# Side-chain requirements of a minibinder against an SMI1/KNR4 family protein

The target is an SMI1/KNR4 family protein from Cyanophyceae, the cyanobacteria. The site considered here combines a partly hydrophobic helical surface with loops that offer acidic side chains and exposed backbone.

Target sequence: MESINEQITRISEKLGRVATCTPSNVFGVEGHRFLLHQPLEVPDVERFEAKYQVKLPVGYRAFITQVANGGAGPAYGMFSLECALRCRLTESPIDVVPDDILKFPFQHTSADNPARDDEVIAMFEQADPGEITLDELDKYQLYLLYLSAGTLALCHEGCGYLHRLVVSGPTRGQMWLDGEVSEQGYYPLGVSFLEWYEKWLDDVIAGGRGTWWFNA

The binder is an 89-residue protein with three helices.

Starting sequence: GLTKEQKEVKLELEQIKNKIMRVLMRLIRRAARKGKDLREVAKKFLKNMQRQVREKFAKPEFKKLVDEMLKKLKKDMDDFVEYILKLLQ

Structure prediction before any mutation:
Amino acid sequence: MESINEQITRISEKLGRVATCTPSNVFGVEGHRFLLHQPLEVPDVERFEAKYQVKLPVGYRAFITQVANGGAGPAYGMFSLECALRCRLTESPIDVVPDDILKFPFQHTSADNPARDDEVIAMFEQADPGEITLDELDKYQLYLLYLSAGTLALCHEGCGYLHRLVVSGPTRGQMWLDGEVSEQGYYPLGVSFLEWYEKWLDDVIAGGRGTWWFNA
Amino acid sequence: GLTKEQKEVKLELEQIKNKIMRVLMRLIRRAARKGKDLREVAKKFLKNMQRQVREKFAKPEFKKLVDEMLKKLKKDMDDFVEYILKLLQ
């Protein structure tokens, strides 16, 4: 059985090897160029956890304090912790994040479209594109924020698709693919954060494009 | 440079653009599934959003910021519509 420290050490060594090759055939590499942004200090993570009333999954917490807070990673690269909170619906940050968004549990336990607010959905299914209002866009954003509660958006793969780490709820510690932009719902990737990261890294080292989840 | 109020409006416009694009992506994918004219759906939605954004930010000192955001929005919308049209071939 391998410890978190052993996994982190191995990932750091693999990242060092990839950095010397600078492979250009990796999906999304233009978003990070294998750069590793400065790790967070443990007290900064503790303040974040206290503010949002959450305990970050141990593998992710170890990675962002020992390896990098953003940069090299799957798809277009890892968001920093701050951006994972604020860029949570797309790669563009939102200024106002509800205080309870991380502690409110993510309810999914299998691939499905969760119980949805049928009124909000019907509004957009019946809407004339010429009559949708700015207020209706705000309602829709709030719905999407709470549909994704209990997660951090760790990276994006373009066109609104996100990879999420569950930080609260029954599947805490697991990675999920967010396909809500296409109304396809949420899909479990079946891996922890460190497994998710290392599967990407191993694919890249083997000369692949770093897209192992495309066939998952 | 920009005044404090103009900087705040610029941030707000970027958030509105992202909300608009999020809804557009869904409208276009639904239109594709129903066999509707994607360019017509996008054009109608964009015209509606342009009108509402200009009404919300009507002060003359915001006009340049609004025009810049709406230009980026049109480009992003056109790019997404063309992306979906290529997938349908």

Binder helix 1 runs past the target's Leu137, Asp138 and Tyr140 and meets its Glu180–Glu183 loop. Helix 2 lies along target residues Asp128–Leu134, and helix 3 touches the target's Cys159.

All structures and binding outcomes here are computed predictions, with no measurements behind them. Each variant carries one substitution and is compared with the reference, the best design up to that point.

## The middle of helix 1

When Arg26→Lys is introduced, the predicted complex is tighter. Arginine hydrogen-bonds to the target's Tyr140 and Glu180 backbone, rests against Val181, and forms salt bridges with Glu180 and Glu183. Lysine keeps only the Tyr140 packing and the Glu183 bridge, while binder Met49 gains contact with target Leu137. A slimmer cation may fit this acidic spot more easily, although the contacts alone do not explain the gain. This variant becomes the reference.

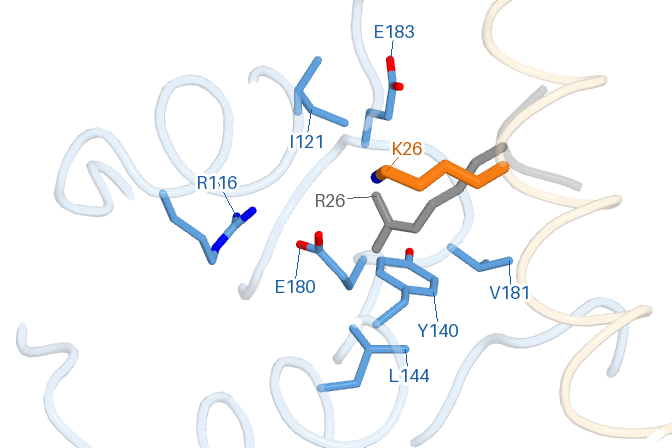
Arg26→Lys, with the old side chain in gray, the new in orange, and target residues including Tyr140, Glu180 and Glu183 in blue. Each close-up shows one of several predicted models, with close polar atoms joined by dashes; the description keeps to bonds found in a majority of the models.

Computed against the reference, Ile20→Leu is negative for binding. Isoleucine sits against the target's Leu137, whereas leucine only grazes Leu134 and Leu137. Binder Lys26 gains a backbone hydrogen bond to target Glu180 but loses its salt bridge, and binder Lys19 and Leu27 lose packing. Moving the branch point of the side chain apparently unsettles its neighbours, and Ile20 stays.

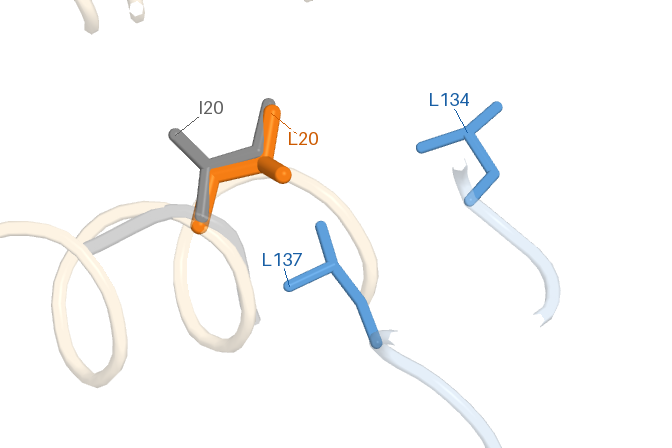
Ile20→Leu beside target Leu134 and Leu137.

Arg30→Lys is expected to leave the strength of the complex about the same. In the reference, arginine merely brushes the target's Ile121. Lysine hydrogen-bonds to the backbone of target Phe124 and Glu125, and binder Arg33 gains a salt bridge with Glu125. These polar contacts may only repay the cost of displacing water. The substitution is not carried forward.

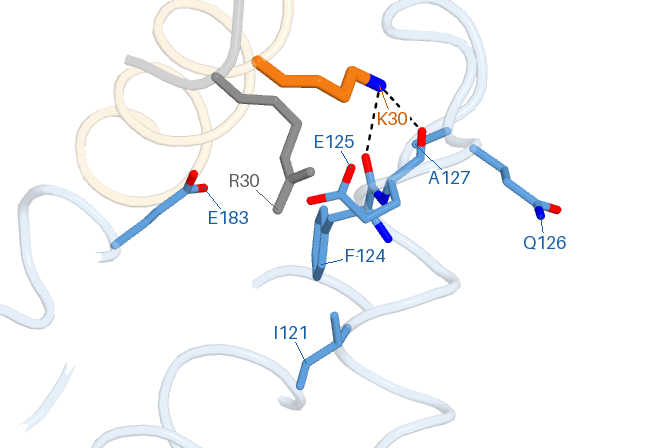
Arg30→Lys near target Ile121, Phe124 and Glu125.

With Leu27→Met in place, the modelled complex is weaker. Leucine contacts the target's Ile132, and methionine reaches both Ile132 and Pro129, so lost contact does not account for the result. Ordering the more flexible methionine may cost more than its reach returns. Leu27 is retained.

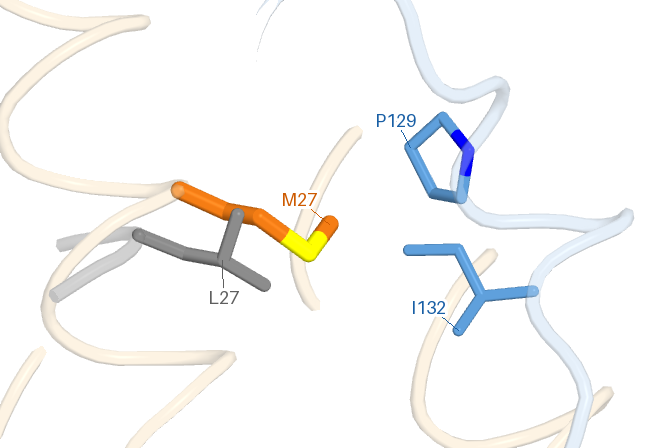
Leu27→Met beside target Pro129 and Ile132.

The computed effect of Lys26→Trp is strongly negative for binding. Tryptophan gives up the target's Tyr140 and Glu183 and lies instead against Val120, Ile121, Phe124 and Leu144. New packing by binder Arg22, Met25 and Arg29 does not compensate. The likely cause is that a bulky, neutral ring replaces a positive charge beside the acidic loop. Lys26 remains.

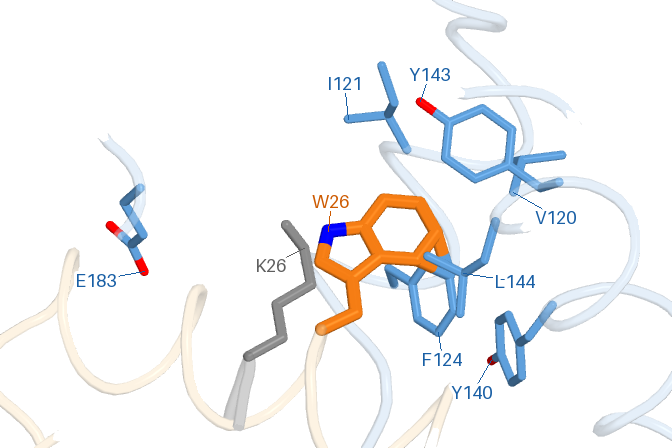
Lys26→Trp among target Val120, Ile121, Phe124, Tyr140, Leu144 and Glu183.

## Helix 2 and the target's Pro129–Ile132 loop

Phe45→Met is expected to weaken the complex. Phenylalanine covers the target's Pro129 and Ile132, but methionine holds only Pro129. Binder Leu27 also loses Ile132, and binder Lys26 loses its salt bridge while picking up other contacts. The ring plausibly supports a hydrophobic cluster that a flexible chain cannot maintain, and the reference is unchanged.

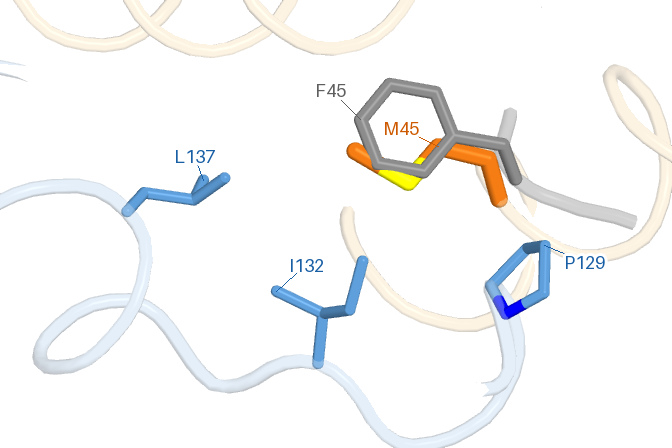
Phe45→Met with target Pro129, Ile132 and Leu137.

When Phe45→Trp is introduced, predicted binding is weaker. Tryptophan keeps the target's Pro129 and Ile132 and extends to Leu137, which loses its contact with binder Met49. The larger ring may crowd the cluster. Together with the methionine result, this suggests a space matched to the size and shape of phenylalanine, which is kept.

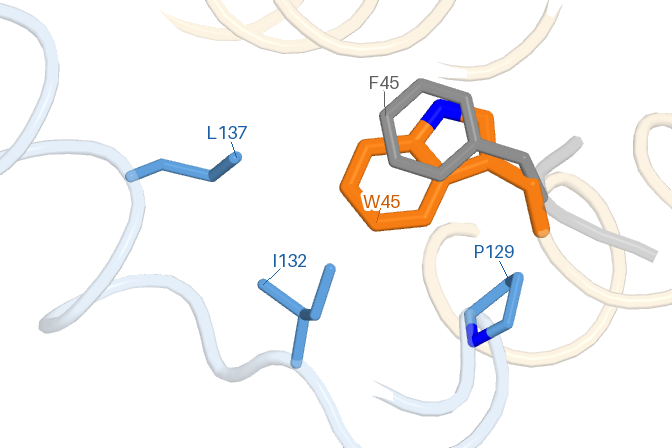
Phe45→Trp with target Pro129, Ile132 and Leu137.

## Around the target's Asp95 and Leu137

Computed against the reference, Gln15→Met is flat for binding. Both side chains, early in helix 1, make only glancing contact with the target's Asp95. Exchanging an amide for a nonpolar group probably matters little with so slight an engagement, and Gln15 stays.

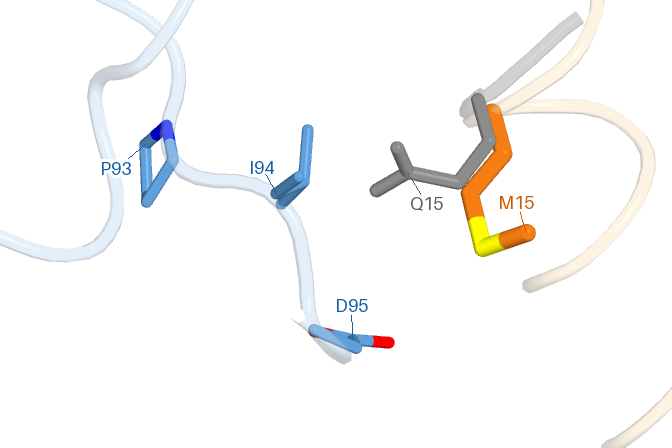
Gln15→Met near target Pro93, Ile94 and Asp95.

Met49→Val, in helix 2, is expected to leave binding essentially unchanged. Methionine leans on the target's Leu137, while the shorter valine makes no lasting contact with the target. That packing seems dispensable, perhaps because helix 1 also covers Leu137. The reference keeps Met49.

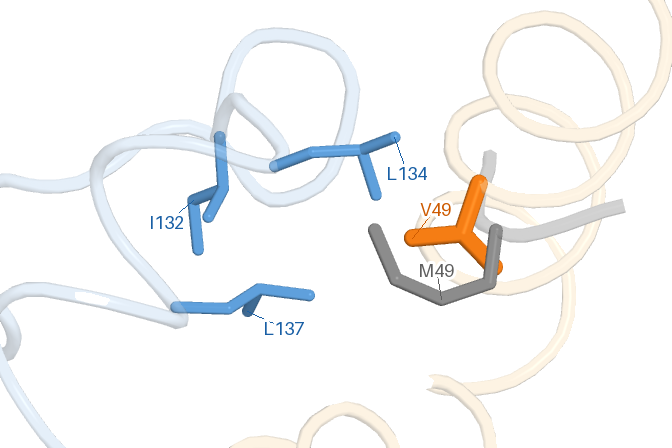
Met49→Val near target Ile132, Leu134 and Leu137.

When Lys19→Arg is introduced in helix 1, the modelled complex is tighter. Arginine preserves lysine's salt bridge with target Asp138 and its packing against Leu137 and Gln141, and now also lies against Asp138. Binder Arg22 trades packing on target Leu89 for contact with Val181 and a salt bridge with Glu180, and binder Arg30 bonds to the backbone of target Ile121. The broad guanidinium group may seat the helix better, even though the Met49 contact is lost. This variant becomes the reference.

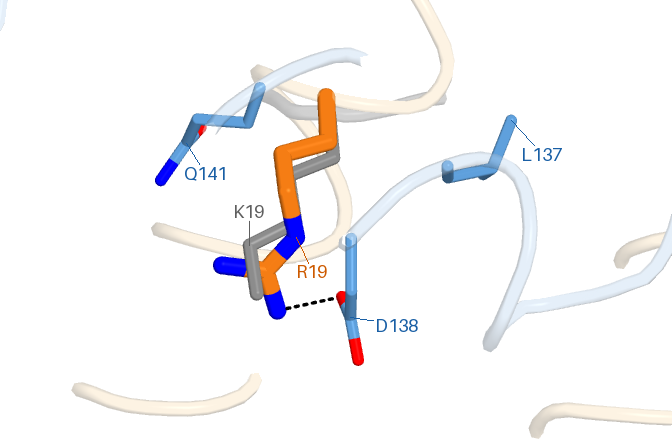
Lys19→Arg beside target Leu137, Asp138 and Gln141.

## Helix 1 and the target's Glu180–Glu183 loop

The computed outcome of Arg33→Tyr is negative for binding. Arginine forms a salt bridge with the target's Glu183, whereas tyrosine finds no stable partner. Binder Arg22 also loses its hold on target Glu180 and Val181, which suggests that the charge at position 33 helps secure the helix along this loop. Arg33 is retained.

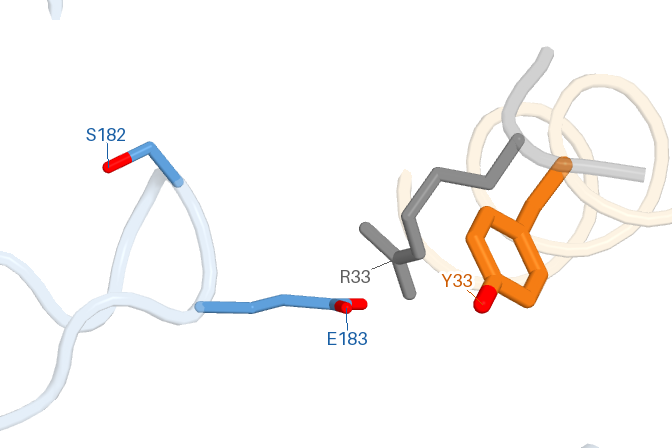
Arg33→Tyr near target Ser182 and Glu183.

Lys26→Tyr is expected to weaken the complex greatly. Tyrosine keeps contact with the target's Phe124, reaches Tyr143 and Leu144, and hydrogen-bonds to Glu125, but abandons Tyr140 and the Glu183 salt bridge. The bridge from binder Arg22 to target Glu180 disappears too. As with tryptophan, aromatic packing appears a poor exchange for a cation here, and Lys26 stays.

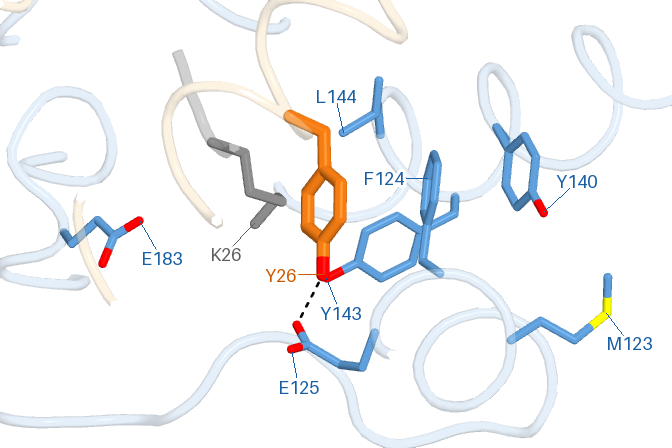
Lys26→Tyr among target Phe124, Glu125, Tyr140, Tyr143, Leu144 and Glu183.

With Arg29→Tyr in place, the predicted complex is tighter. Both residues hydrogen-bond to the backbone of target Cys159 and rest on Ser182, but tyrosine also covers Val181. Binder Arg33 gains a bond to the backbone of target Ser182 and packing against Glu183. Arg29 has no salt bridge to lose, so the ring probably adds nonpolar contact at little cost. This variant becomes the reference.

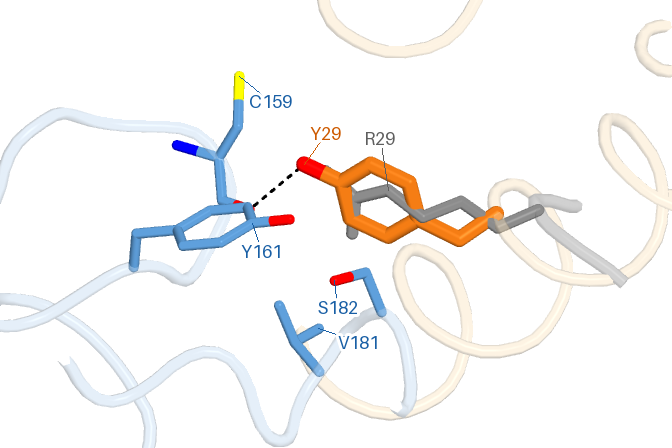
Arg29→Tyr with target Cys159, Tyr161, Val181 and Ser182.

## Helices 2 and 3 near the target's Gly130 and Cys159

Computed against the reference, Arg51→Tyr in helix 2 is neutral for binding. Arginine scarcely reaches the target's Gly130, and tyrosine makes no persistent contact, so the position appears to contribute little. The substitution is not adopted.

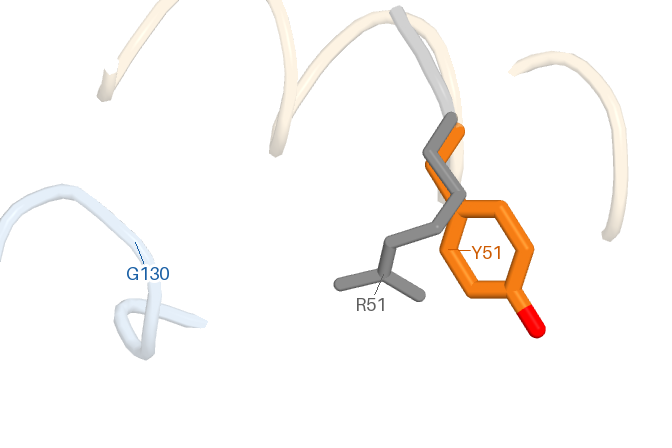
Arg51→Tyr near target Gly130.

Tyr83→Phe, in helix 3, is expected to leave the complex about as stable as before. Either ring rests on the target's Cys159, suggesting that the hydroxyl is unnecessary. Elsewhere, binder Lys26 gains hydrogen bonds, Gln15 loses its bond to target Asp95, and binder Arg30 exchanges a backbone bond for a salt bridge. Tyr83 remains.

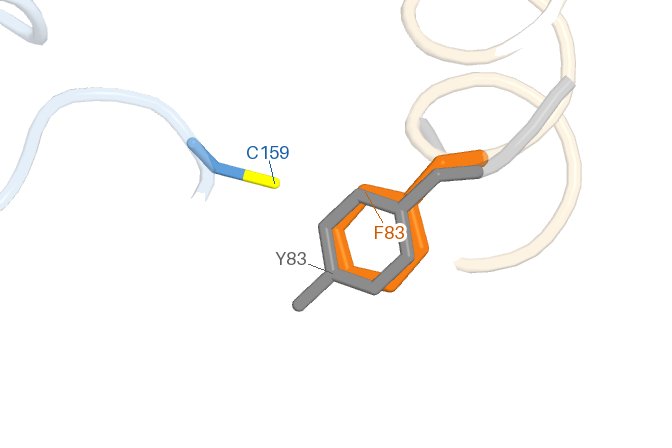
Tyr83→Phe beside target Cys159.

## The interface as a whole

The best design combines Arg26→Lys, Lys19→Arg and Arg29→Tyr. It is predicted to bind far better than the starting design, and its interface is modelled with confidence.

Final sequence: GLTKEQKEVKLELEQIKNRIMRVLMKLIYRAARKGKDLREVAKKFLKNMQRQVREKFAKPEFKKLVDEMLKKLKKDMDDFVEYILKLLQ

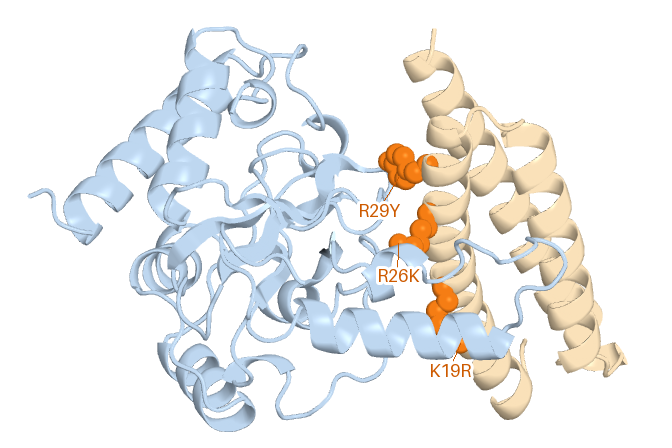
The final complex, with the target in pale blue, the binder in pale orange, and the substituted side chains Arg19, Lys26 and Tyr29 as orange spheres.

The predictions favor a binder whose helix 1 presents positive charges to the target's carboxylates: Arg19 to Asp138, Arg22 to Glu180, Lys26 to Glu180 and Glu183, and Arg33 to Glu183. The choice of cation depends on position, with arginine preferred at 19, lysine at 26 and either accepted at 30. Tyrosine suits position 29, where it keeps a backbone hydrogen bond while covering the target's Val181.

Against the target's Pro129, Ile132 and Leu137, the predictions favor binder Ile20, Leu27 and Phe45 over the hydrophobic alternatives tried. Binder Val23 adds packing, and Asn48 and Gln52 bond to the target backbone, although no variant tests them. Positions 15, 49, 51 and 83 tolerate the substitutions examined without benefit. The changes to avoid are aromatic rings in place of the cations at 33 and especially 26, and reshaped side chains in the hydrophobic cluster, even when they touch more of the target.